Student: An arginine on a target helix stands out at this site, with several acidic binder side chains gathered around it. The target is an auto-transporter adhesin head GIN domain-containing protein from Bacteroidota: MANVDHPNKQGVFEVVSSFAIKRRGEFYFLGQIKEGKLEVDWYLNITLNSSLALTIKVDTIEDIEITGEKSSYKLIISKEDPEMLDLLLGMSIENEYVDVTINGED

The starting minibinder is: DEEEEEEFVEFVLEVLEEMKEIVKEPSDEGIKEILEEMIEDLFELVQEFERKGGEPDPREDRRYVFEIRRAVRQLFKFVSILFHKEKQ

What surrounds that arginine?

Tutor: It is the target's Arg23, next to Arg24. Nearby, target strands present a hydrophobic surface that includes Phe19, Ile21, Tyr28, Leu30, Ile64 and Leu75. The binder meets this site with its second and third helices. Every structure and binding outcome here is computed, not measured.

Student: The binder's Glu37, in helix 2, lies against target Ile21 and Arg24 and forms a salt bridge with Arg23. Does Glu37→Asp weaken or strengthen binding?

Tutor: It strengthens predicted binding and enters the parent sequence, the best design so far. Asp37 bridges to Arg24 instead, while binder Asp41 picks up the bridge to Arg23. The shorter acid may distribute the charge pairing better.

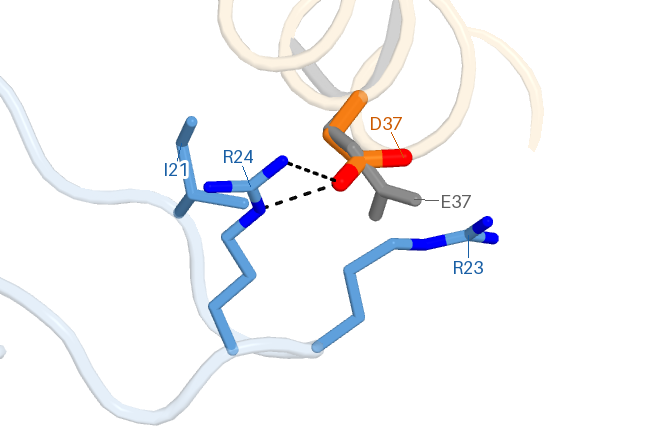
Glu37→Asp beside target Ile21, Arg23 and Arg24, with the old side chain gray, the new one orange and target residues blue. These views use one predicted model apiece and draw its polar contacts as dashes; the text counts only contacts that most of the models share.

Student: Lys85, in helix 3, has no steady target contact. Would you expect Lys85→Arg to loosen the binder's hold?

Tutor: No, the predicted hold is about the same, so Lys85 stays. Arginine keeps the charge and finds no lasting partner either.

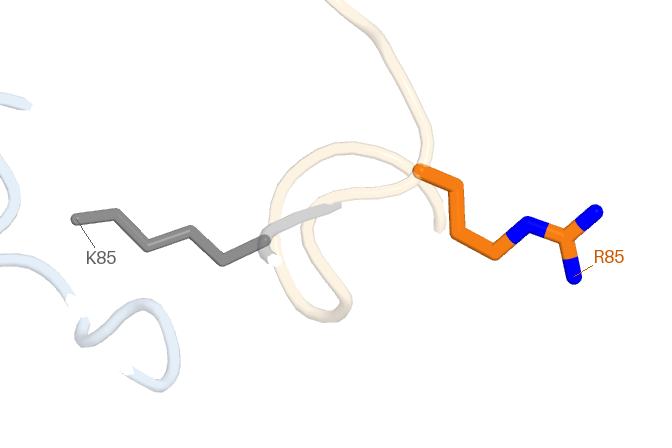
Lys85→Arg, with the old binder laid onto the new pose and no target residue close enough to draw.

Student: Ser27 sits in a binder loop with no steady contact, and Ile31 grazes target Glu62, Ile64 and Leu75. Does Ser27→Gly/Ile31→Ala favour binding or disfavour it?

Tutor: Neither, the prediction suggests, and the parent sequence stands. Gly27 finds no partner and Ala31 just brushes Ile64. Both positions seem peripheral.

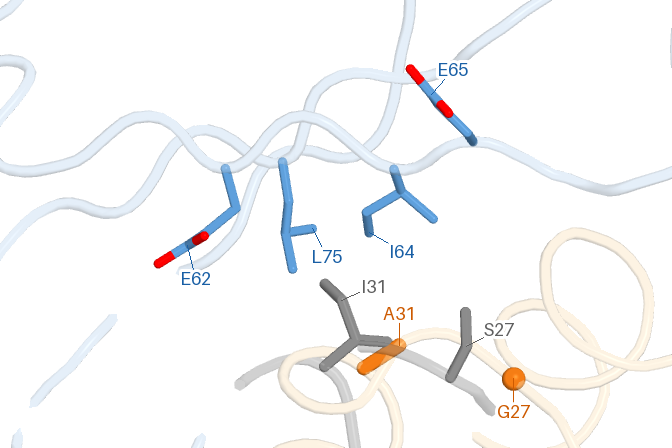
Ser27→Gly/Ile31→Ala near target Glu62, Ile64, Glu65 and Leu75.

Student: Asp41, in helix 2, hydrogen-bonds to the backbone of target Lys22 and pairs with Arg23. Gain, loss or no change from Asp41→Trp?

Tutor: A large predicted loss, leaving no reliable bound arrangement. Tryptophan cannot replace the carboxylate's interactions, and its bulk probably fits poorly so near the target backbone.

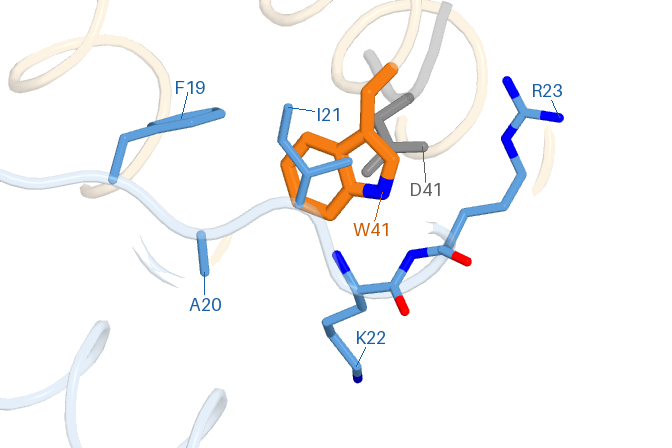
Asp41→Trp beside target Phe19, Ala20, Ile21, Lys22 and Arg23.

Student: Met38, on the same helix, rests on target Phe19 and Ile21. If Met38→Asn went in, would the complex be more or less stable?

Tutor: Much less stable in the prediction, with no trustworthy placement of the binder. A short polar amide is probably a poor cover for those hydrophobic side chains.

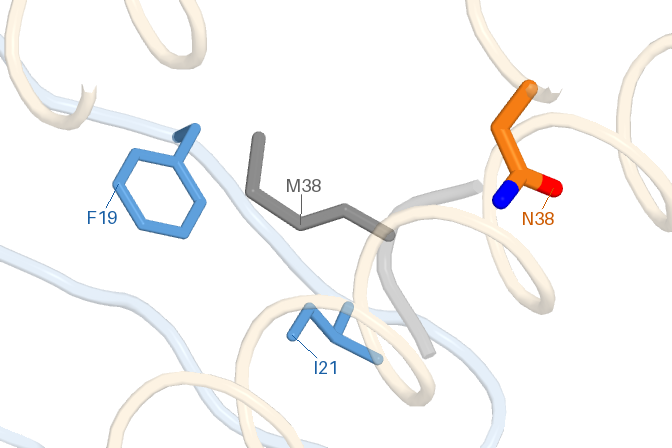
Met38→Asn laid onto the earlier design's pose, near target Phe19 and Ile21.

Student: Does Met38→Ile, facing that same pair, weaken or strengthen binding?

Tutor: It greatly weakens predicted binding, and again the placement is uncertain. Hydrophobicity alone seems insufficient. Both replacements are shorter and branched, so methionine's flexible reach may be what matters.

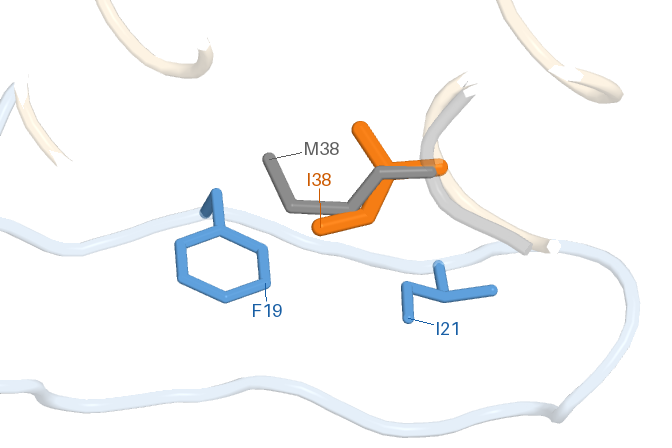
Met38→Ile beside target Phe19 and Ile21.

Student: Phe78, in helix 3, nestles against target Phe19, Leu30 and Leu75. Would you expect Phe78→Met to loosen the hold?

Tutor: Yes, the modelled hold loosens, so Phe78 stays. Methionine reaches the same residues, so the contacts alone don't explain it. A broad, rigid ring may fill the space better.

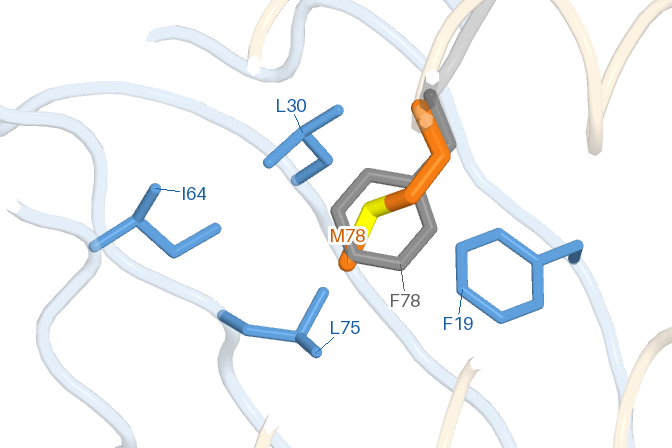
Phe78→Met among target Phe19, Leu30, Ile64 and Leu75.

Student: Ile31 skims target Glu62, Ile64 and Leu75, while Ile34, also in helix 2, sits against Ile21 and Tyr28. Does Ile31→Glu/Ile34→Val favour binding or disfavour it?

Tutor: It strongly disfavours predicted binding, and no convincing complex emerges. Glu31 might repel target Glu62, or the smaller Val34 might leave a gap. This step cannot separate the two.

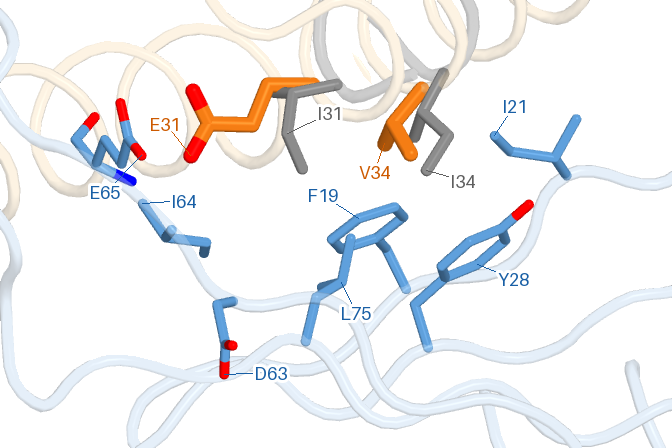
Ile31→Glu/Ile34→Val laid onto the earlier design's pose, near target Phe19, Ile21, Tyr28, Asp63, Ile64, Glu65 and Leu75.

Student: Glu40, in helix 2, now makes only glancing contact with target Arg23. Gain, loss or no change from Glu40→Leu?

Tutor: A predicted gain, and Leu40 joins the parent sequence. It lies against Arg23, and binder Ile34 regains contact with Phe19. Arginine has a hydrocarbon stem, and with other acids already meeting its charge, covering that stem may be more useful.

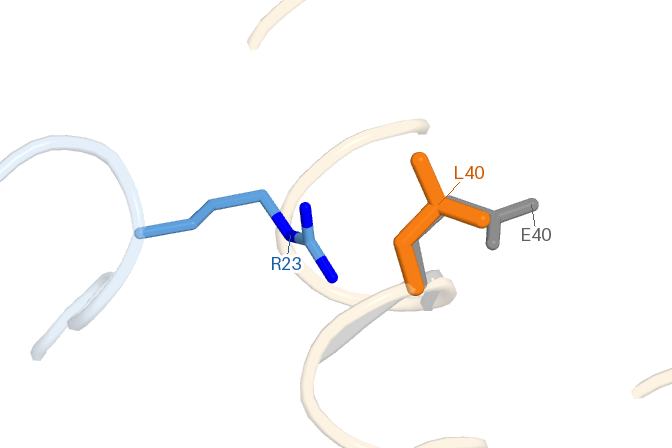
Glu40→Leu beside target Arg23.

Student: Ile34 now contacts target Phe19, Ile21, Tyr28 and Leu75, while Ile31 remains at the fringe. With Ile31→Ala/Ile34→Tyr, would the complex be more or less stable?

Tutor: About equally stable, as modelled, so neither edit is kept. Tyr34 leaves Phe19 but adds Arg24, Ile77 and a hydrogen bond to Glu62. Meanwhile binder Phe78 loses Ile64 and Leu75, so gains and losses may cancel.

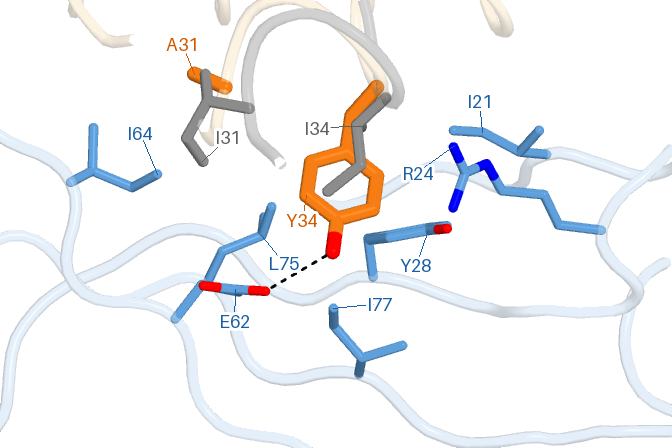
Ile31→Ala/Ile34→Tyr among target Ile21, Arg24, Tyr28, Glu62, Ile64, Leu75 and Ile77.

Student: Glu33, in helix 2, only brushes target Arg24, and Ile34 is still on its hydrophobic patch. Does Glu33→Ser/Ile34→Tyr weaken or strengthen binding?

Tutor: It strengthens predicted binding, and both edits are carried forward. Ser33 hydrogen-bonds to Arg24 through its side chain and backbone. Tyr34 again spreads across the patch and bonds to Glu62, this time without Phe78 losing contacts. A ring tipped with a hydroxyl plausibly suits a hydrophobic surface with an acidic rim, but neither edit appears alone, so the credit belongs to the pair.

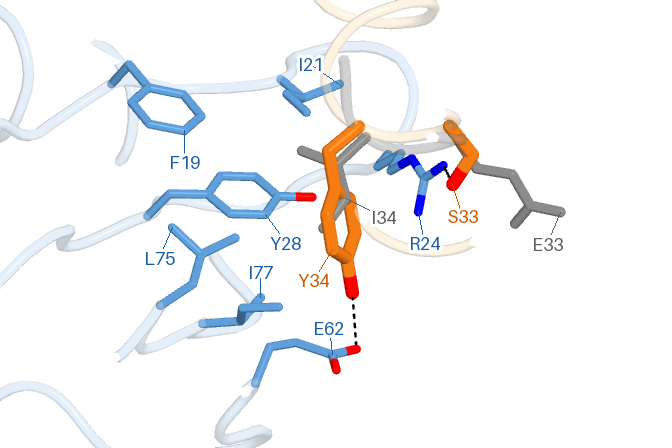
Glu33→Ser/Ile34→Tyr among target Phe19, Ile21, Arg24, Tyr28, Glu62, Leu75 and Ile77.

Student: Phe83, in helix 3, has no lasting contact with the target. Would you expect Phe83→Leu to loosen the hold?

Tutor: No, the computed hold is essentially unchanged, and Phe83 stays. Leucine doesn't engage the target either.

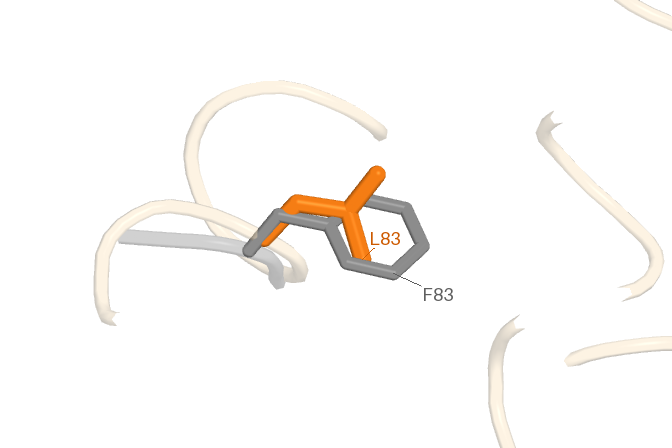
Phe83→Leu, with no target residue close enough to draw.

Student: Its neighbour Leu82 leans on target Ile64. Does Leu82→Val favour binding or disfavour it?

Tutor: Neither, by the prediction, so Leu82 remains. Valine only grazes Ile64 and Glu65, suggesting that this edge contact contributes little.

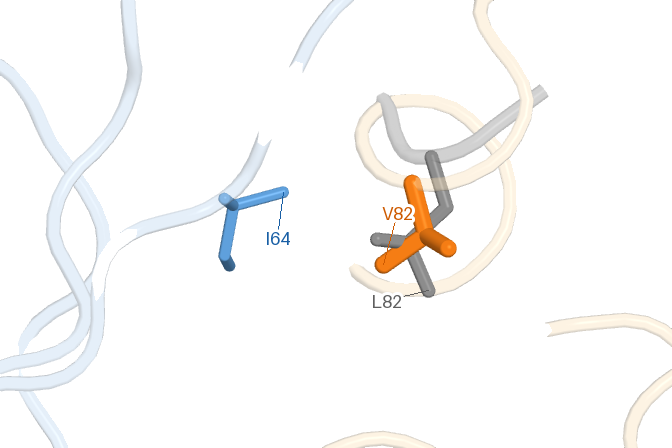
Leu82→Val beside target Ile64.

Student: Asp41 now bonds to the backbone of target Lys22 and Arg23 and keeps its salt bridge, while Lys85 rests on target Ile66. Gain, loss or no change from Asp41→Gln/Lys85→Leu?

Tutor: A large predicted loss, with no dependable bound structure. I suspect Gln41, which like tryptophan is larger than aspartate and uncharged, but Leu85 could contribute too.

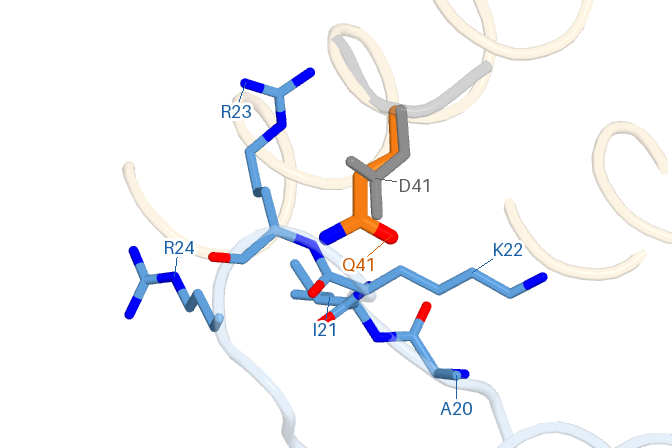
Asp41→Gln laid onto the earlier design's pose, near target Ala20, Ile21, Lys22, Arg23 and Arg24.

Student: Glu44, in helix 2, forms a salt bridge with target Arg23, and Glu67, in helix 3, has no steady partner. With Glu44→Asp/Glu67→Phe, would the complex be more or less stable?

Tutor: Far less stable, as computed. Asp44 keeps the bridge and Phe67 meets target Leu89, while binder Tyr34 loses some packing against Glu62. These contacts don't account for so large a drop or say which edit causes it.

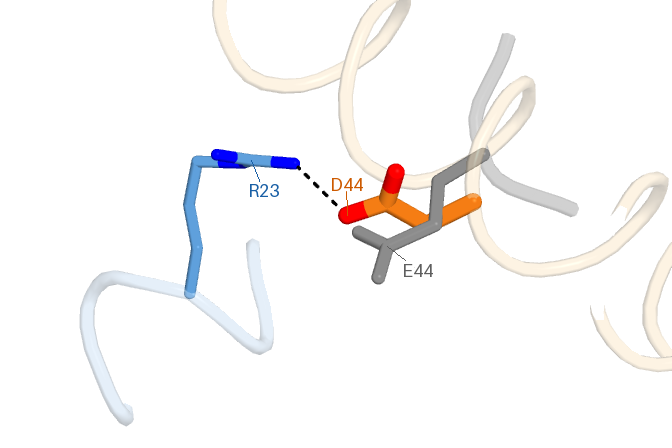
Glu44→Asp beside target Arg23.

Student: Neither Ser27 nor Glu67 steadily touches the target. Does Ser27→Gly/Glu67→Phe weaken or strengthen binding?

Tutor: It sharply weakens predicted binding, although Phe67 settles against target Leu89 and Gly90. Gly27 still has no partner and was tolerated in an earlier pair, so suspicion falls on Phe67.

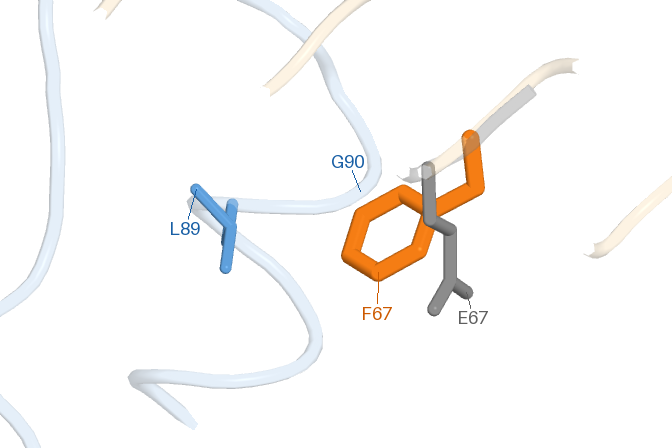
Glu67→Phe near target Leu89 and Gly90, with the old binder laid onto the new pose.

Student: Would you expect Glu67→Phe alone, replacing that unpartnered acid, to loosen the hold?

Tutor: Yes, the predicted hold loosens greatly, so this edit could explain both preceding losses. The ring again meets target Leu89 and Gly90, and new contacts appear elsewhere, leaving the cause unclear. It may nudge the binder out of position, or the glutamate may help the binder's own fold. Added contacts need not mean a better design.

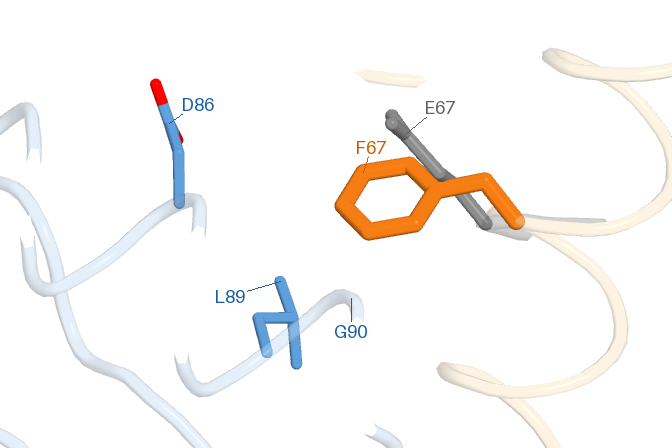
Glu67→Phe near target Asp86, Leu89 and Gly90, with the old binder laid onto the new pose.

Student: Glu44 still has its salt bridge to target Arg23. Does Glu44→Leu favour binding or disfavour it?

Tutor: It disfavours predicted binding, so Glu44 stays. Leucine touches Arg23 but cannot pair with its charge, and binder Ser33 and Asp41 each lose a hydrogen bond involving backbone. The same swap helped at position 40, probably because that glutamate was barely engaged.

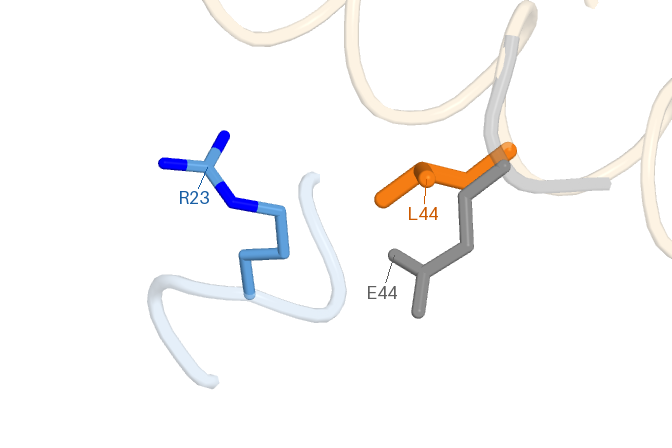
Glu44→Leu beside target Arg23.

Student: Which design comes out best overall?

Tutor: The one carrying Glu33→Ser/Ile34→Tyr/Glu37→Asp/Glu40→Leu. It is predicted to bind far better than the start, with a confidently modelled interface. Its sequence is: DEEEEEEFVEFVLEVLEEMKEIVKEPSDEGIKSYLEDMILDLFELVQEFERKGGEPDPREDRRYVFEIRRAVRQLFKFVSILFHKEKQ

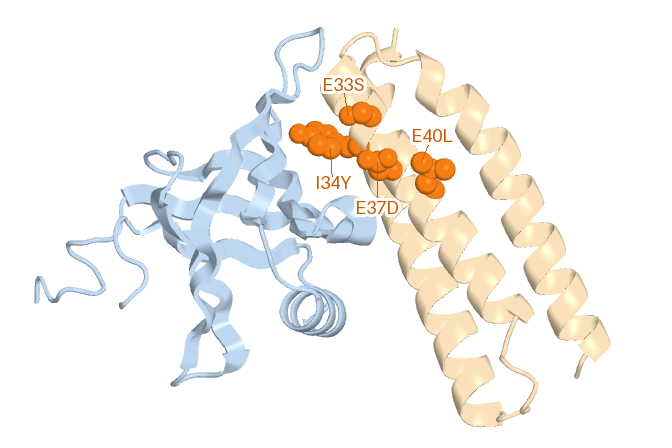
The final complex, with the target pale blue, the binder pale orange and side chains that differ from the start as orange spheres.

Student: What does this target want from a binder?

Tutor: The predictions favour a helix 2 fitted closely to the target's arginines. Asp41 and Glu44 pair with Arg23 while Leu40 lies along it, and Asp37 and Ser33 engage Arg24. On the hydrophobic surface they favour flexible Met38 over target Phe19 and Ile21, aromatic Phe78 against Phe19, Leu30 and Leu75, and, together with Ser33, Tyr34 reaching to Glu62.

Binder positions 27, 82, 83 and 85 tolerate modest changes. The predictions argue against a larger, neutral residue at 41, shorter branched ones at 38, methionine at 78, losing the acid at 44, phenylalanine at 67, and Glu31 combined with Val34.